User: The target is a beta-lactamase superfamily domain-containing protein from Flavobacteriales.

Target sequence: MRLLFTMLLLCLSFTMKAQDTTITAKFIGNCGLYLTDGHSHLYIDFPYKSGAHKYMEYDAGELDSIQENAIFLFTHHHSDHYSRKLMRKTKQAKGGKVFGNWNAGELDSLKETFTIEAIKTSHRFSMKHYSYVVTWHGKRFYFSGDTASTKEVSTLENIDWAFINPWLFMKLQRERIKIDTDFYALYHFYPTQVLPEEKPDNVFFLMNQGEQLILHKKEEESAEK

Starting binder sequence: MSKLIEKFEERLKAFEKSGENDPFEAWLMMMFFLDENSDSISPEEIPEISEIFKEFMKERFGR

This is the structural model for those sequences.
């Protein structure tokens, strides 16, 4: 006699509790950003040379500020974003790890700290370009690099901060594409470019090397008066 | 005056005639112009466009 058994679907909810901590970003020029929670250190691109377009170059003091065992993540190999020689010297002096299009399959090695999704995107005159979504402490950060393609970013969900070059931002506006992000931080401006005095409240402009954003503020304990 | 600068000045006149009163829309118009001409614009022309735009914003929106 075979009994009809009712499958009780036990949904084992593995709730991964995100550690609530403050996350800051420092703008170091061009698409270069330094993110930290006070314990781990993430660089996304590093402005090495301006080239013919006169983009921003790194501040010399930024090299001295590089933390031990930092993680470097690169969108592509153009010199206004990356230098192999500089990264080799940095690893020798400070340790750490360097990731880019050549080793994006190794990003899962960082999963104890960051979940990083590498999104292959197009960029003019680049054979391989990646945009990234970094999940850190339950917050999601998008980094466009230099892509102007709206297709990939338009499919993303629940982004807290989108770091977007101005050409991609402009194309999203022209095409009336609304992406799922709480905030925009625009970067990769010409140093001489005019910024608007008035703007949407959730749009920020990164023009001043060394300026900081609070991407997430740790929830305060019981109110103090 | 470069041909590109003349094009930008024509774009500013068209924006003024549109009656748009939002300064952010004016900035977006400049960004659309830069994108449309990205293959032909030189780095030296960016400061010139920026200065012309600043004067337009001052006259149009009263800084």
């Amino acid at each position: 006699m075979r009994l009809l058994f009712t499958m009780l679907l036990l949904c084992l909810s593995f709730t991964m509790k995100a550690q609530d901590t403050t996350i800051t970003a420092k703008f170091i020029g061009n698409c270069g950003l330094y993110l930290t929670d006070g314990h781990s250190h993430l660089y996304i691109d590093f402005p090495y040379k301006s080239g013919a377009h006169k983009y921003m170059e790194y501040d010399a003091g930024e090299l001295d500020s590089i933390q031990e065992n930092a993680i470097f993540l690169f969108t592509h190999h153009h010199s206004d974003h990356y230098s192999r020689k500089l990264m080799r010297k940095t690893k020798q002096a400070k340790g750490g790890k360097v990731f880019g299009n050549w080793n994006a399959g190794e990003l899962d090695s960082l999963k104890e700290t960051f979940t990083i999704e590498a999104i292959k995107t197009s960029h003019r005159f680049s054979m391989k370009h990646y945009s990234y979504v970094v999940t850190w402490h339950g917050k999601r950060f998008y980094f466009s690099g230099d892509t102007a393609s709206t297709k990939e970013v338009s499919t993303l969900e629940n982004i807290d901060w989108a770091f977007i070059n101005p050409w991609l931002f402009m194309k999203l506006q022209r095409e009336r594409i609304k992406i799922d992000t709480d905030f925009y931080a625009l970067y990769h401006f010409y140093p001489t470019q005019v910024l608007p005095e008035e703007k949407p409240d959730n749009v920020f402009f990164l023009m001043n090397q060394g300026e900081q954003l609070i991407l997430h503020k740790k929830e305060e304990e019981s109110a103090e008066k | 005056m470069s041909k590109l600068i003349e094009k930008f000045e024509e774009r500013l006149k068209a924006f003024e005639k549109s009656g748009e009163n939002d300064p952010f829309e004016a900035w977006l118009m400049m960004m659309f112009f830069l994108d449309e001409n990205s293959d032909s614009i030189s780095p030296e022309e960016i400061p010139e466009i920026s200065e012309i735009f600043k004067e337009f914003m001052k006259e149009r929106f009263g800084r």

Advisor: The structures and the effect of every substitution are computed predictions, not measurements.

User: What does K54R do in the binder's helix 3?

Advisor: Predicted affinity is about the same, so the starting design remains the running best. K54 rests against the target's V194. Arginine preserves the positive charge and long side chain, which may explain the tolerance, but the mutant's placement is too uncertain to describe its contacts.

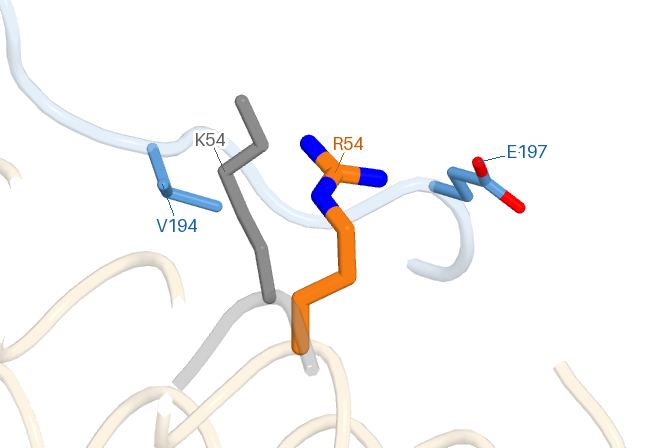
K54R with target V194 and E197, showing the old side chain in gray, the new one in orange and target residues in blue. These views use one predicted model apiece and draw its polar contacts as dashes; the text follows the consensus of the predictions, so the two can differ.

User: And S50D, in the same helix?

Advisor: It makes little difference to predicted binding, and S50 stays. The serine hydrogen-bonds to the backbone of target T192. The mutant has no reliable pose, so whether aspartate finds an equivalent contact is unknown.

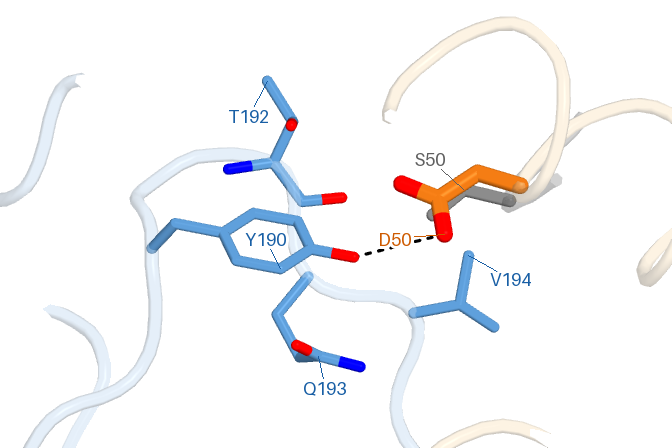
S50D with target Y190, T192, Q193 and V194.

User: What about L34Q, in helix 2?

Advisor: The modelled interface improves, making this mutant the running best. L34 only grazes target Q193, whereas Q34 lies against target W167 and Y190. A polar amide may suit these aromatic residues, both of which have hydrogen-bonding groups. The binder also shifts, gaining a backbone hydrogen bond between its M31 and target Q193 and losing the salt bridge from its D39 to target R124.

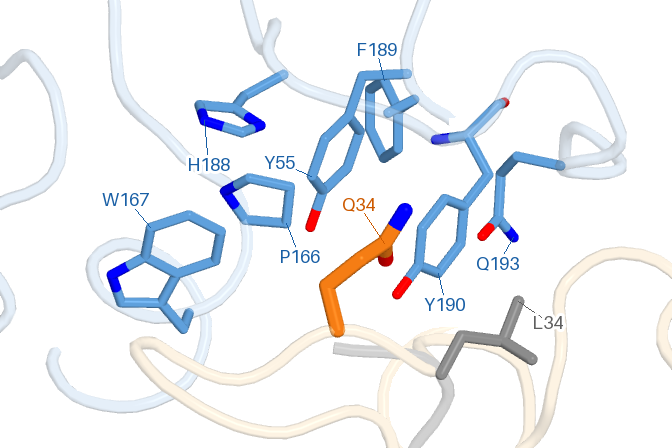
L34Q with target W167, Y190 and Q193, the old binder overlaid on the new pose.

User: How does D39G fare, in the loop after helix 2?

Advisor: Predicted affinity decreases sharply, so D39 is retained. It has no consistent target contact in the running best, and the mutant cannot be placed confidently, so contacts do not explain the result. Glycine may make the loop too flexible.

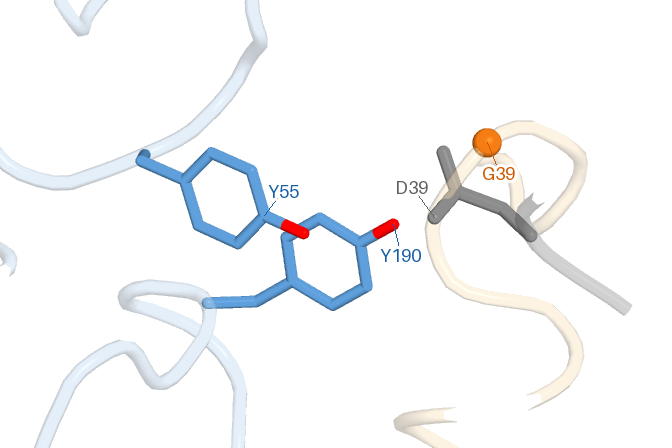
D39G overlaid on the earlier pose, with target Y55 and Y190.

User: What happens with L28F, in helix 2?

Advisor: It is computed to be unfavorable and is dropped. L28 sits against target F169 and M170. Phenylalanine keeps both and also reaches target P166 and L186, while binder F24 and E36 lose contact with target E198 and W167, respectively. The larger ring may disturb the helix's fit despite touching more residues.

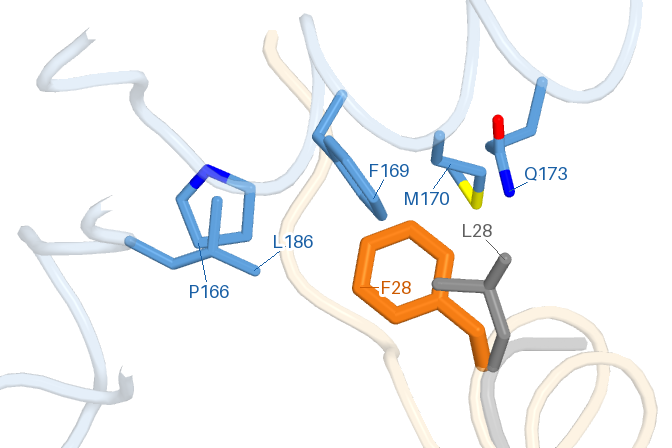
L28F with target P166, F169, M170 and L186.

User: And F24E, one turn earlier?

Advisor: The modelled interface deteriorates greatly, and F24 stays. Its ring nestles among target F169, P196, E198, K199, P200 and F205. The mutant has no dependable pose, but a charged carboxylate is probably a poor partner for the aromatic rings and prolines here.

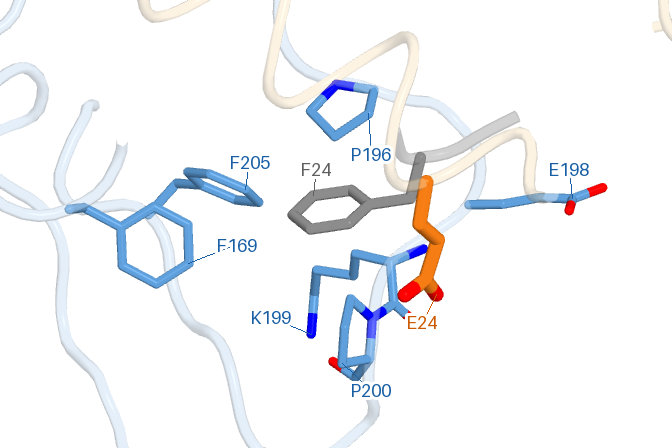
F24E overlaid on the earlier pose, with target F169, P196, P200 and F205.

User: What does I46E do in helix 3?

Advisor: It is predicted to impair binding and is not kept. I46 contacts target Y190, T192 and Q193, while glutamate retains only Y190. The binder shifts and loses the backbone hydrogen bond between its M31 and target Q193. A branched hydrophobic side chain seems to fit this surface better.

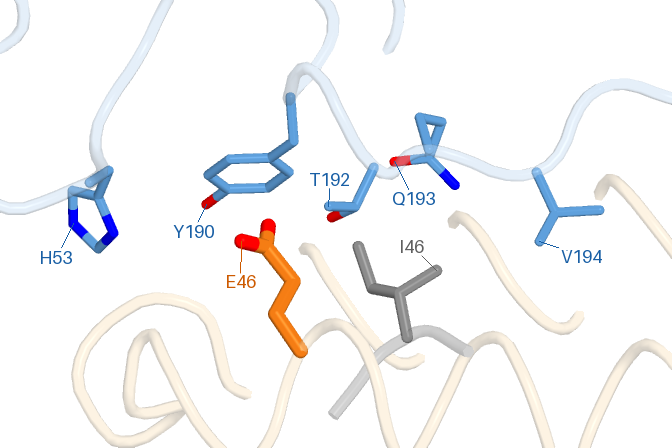
I46E with target Y190, T192 and Q193.

User: What about P23R, at the start of helix 2?

Advisor: Predicted affinity decreases steeply, leaving the running best unchanged. P23 touches target E198. Arginine might seem a natural partner for that acid, but the mutant yields no trustworthy pose to support such a pairing. Proline's rigidity may help shape the start of the helix.

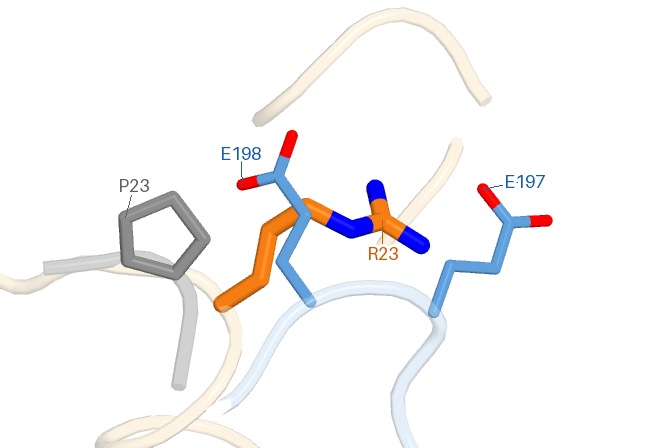
P23R with target E197 and E198.

User: How does F32E fare, further along helix 2?

Advisor: It is predicted to improve binding and joins L34Q in the running best. F32 lies against target P166, M170 and F189. In a shifted pose, glutamate keeps the M170 contact and forms a salt bridge with target R174, while binder M31 takes up contact with target P166. Charge pairing plausibly outweighs the lost aromatic packing.

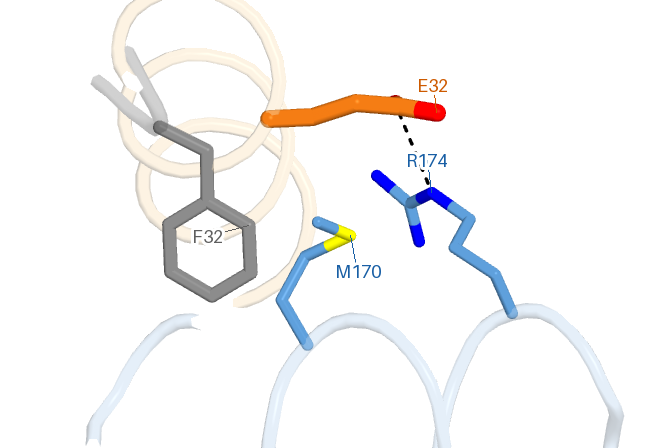
F32E with target M170 and R174, the old binder overlaid on the new pose.

User: And L28A, in the same helix?

Advisor: This is computed to be strongly unfavorable, so L28 remains. Leucine now contacts target F169 and Q173, whereas alanine touches only target M170. Binder E25 also loses its salt bridge to target R174. Together with L28F, this suggests that the position needs a hydrophobic side chain of intermediate size.

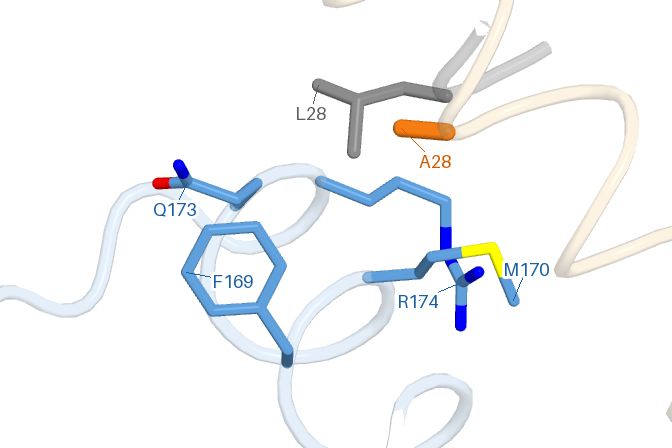
L28A with target F169, M170, Q173 and R174.

User: What happens next door with W27E?

Advisor: The modelled interface deteriorates severely, and the substitution is discarded. W27 fits among target L186, F189, L195, P196 and F205 and hydrogen-bonds to the backbone of target V194. The mutant's pose is uncertain, but glutamate would likely leave this hydrophobic pocket underfilled and be costly to bury.

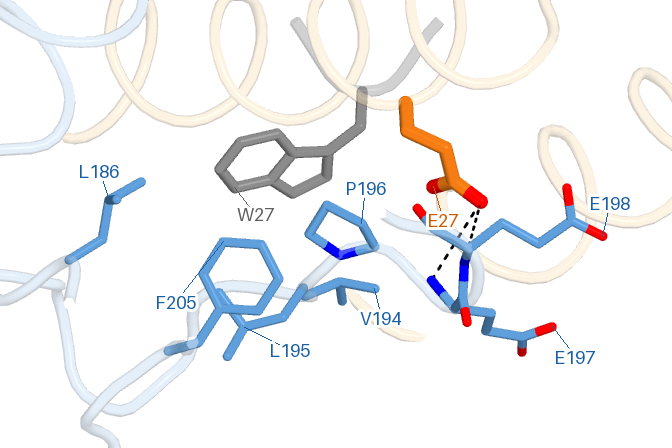
W27E with target L186, V194, L195, P196 and F205.

User: What does R63Q do at the binder's C-terminus?

Advisor: Predicted affinity increases greatly, and the running best now carries R63Q too. R63 forms a salt bridge with target E198. Glutamine instead hydrogen-bonds to the backbone of target L195 and E197 and rests against P196 and E197. These bonds may hold the target loop more precisely than a flexible charge pair, even though binder W27 loses its hydrogen bond to target V194.

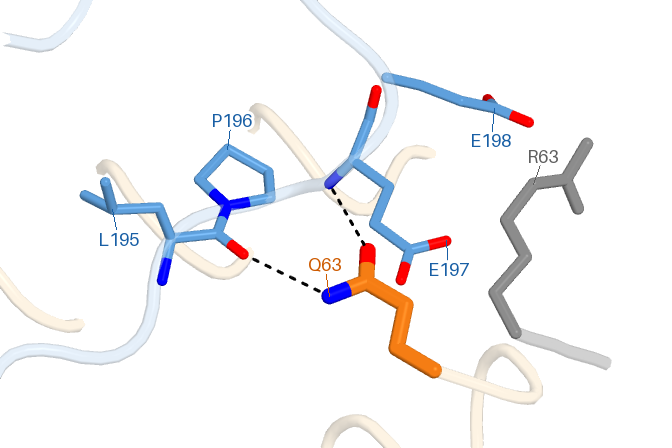
R63Q with target L195, P196, E197 and E198.

User: What about I46R, in helix 3?

Advisor: The modelled interface deteriorates, so I46 is kept. Isoleucine now touches target H53 and Y190, but arginine keeps only Y190, and binder Q34 loses a hydrogen bond to target W167. Both charges are unfavorable in the predictions, which points to a preference for nonpolar packing here.

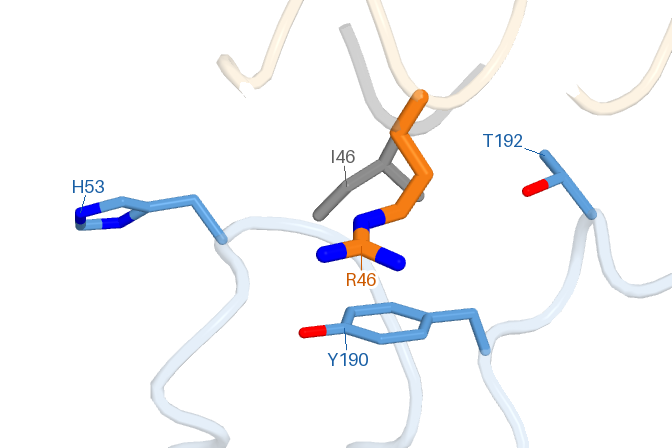
I46R with target H53, Y190 and T192.

User: How does D39Y fare, in the loop between helices 2 and 3?

Advisor: Predicted affinity is essentially unchanged, and D39 stays. In the running best it forms a salt bridge with target R124, and tyrosine leans against that same arginine. One contact may compensate for the other. The result also hints that the trouble with D39G lies more in glycine than in lost charge, although the two mutants have different backgrounds.

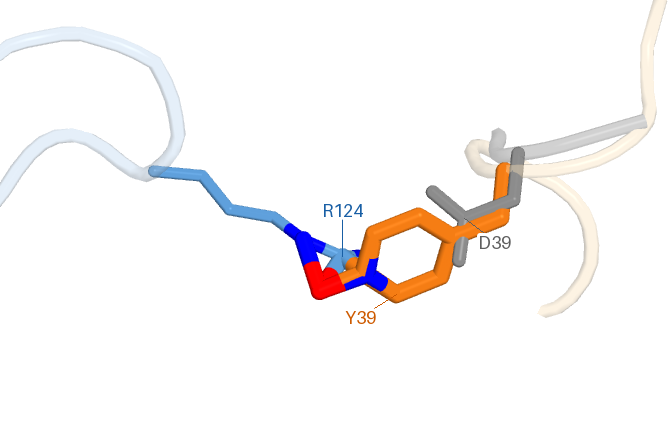
D39Y with target R124.

User: And E32Y, in helix 2?

Advisor: It is predicted to impair binding severely and is not adopted. Tyrosine touches target M170 and R174 but cannot make glutamate's salt bridge to R174, and binder E25 loses its own bridge to that arginine. Glutamate outperforms both aromatic residues seen at this position, suggesting that its negative charge matters.

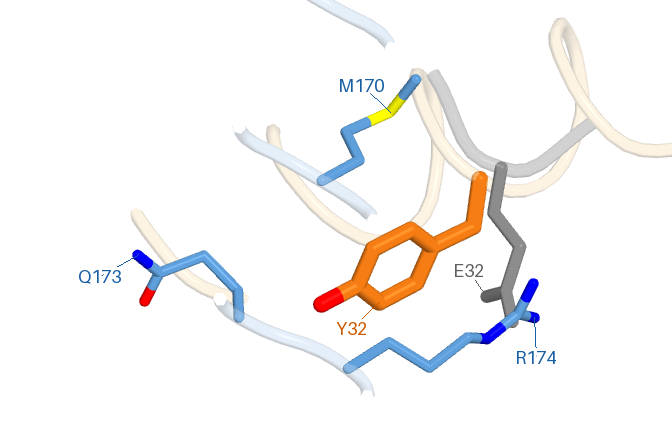
E32Y with target M170, Q173 and R174.

User: Which design is best overall?

Advisor: The one carrying L34Q, F32E and R63Q. Its modelled interface improves greatly over the start and is predicted with confidence.

Final binder sequence: MSKLIEKFEERLKAFEKSGENDPFEAWLMMMEFQDENSDSISPEEIPEISEIFKEFMKERFGQ

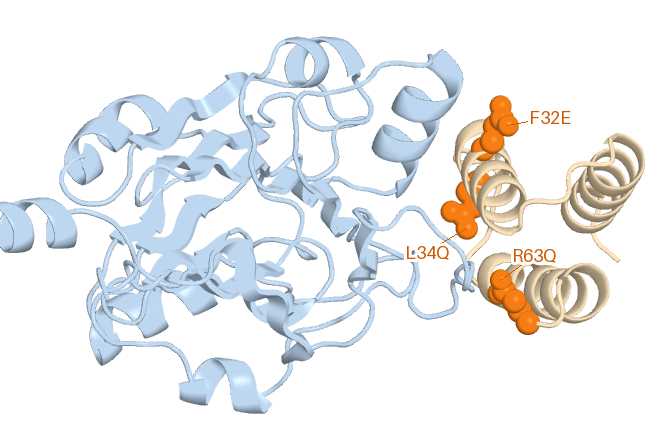
The final complex, with the target in pale blue, the binder in pale orange and side chains that differ from the start as orange spheres.

User: What does this target want from a binder?

Advisor: The predictions favor a hydrophobic center on binder helix 2: aromatic F24 against target F169 and P200, bulky W27 in the pocket around target L186, F189 and F205, and medium-sized L28 against target F169 and M170. On helix 3, they favor nonpolar I46 beside target H53 and Y190.

Around that center, they favor matched polar groups: an acid at binder position 32 for target R174, an amide at 34 for target W167 and Q193, and another at 63 for the backbone of target L195 and E197.

They disfavor glutamate at binder positions 24 and 27, either charge at 46, alanine or phenylalanine at 28, an aromatic ring at 32, arginine in place of P23, and glycine at 39.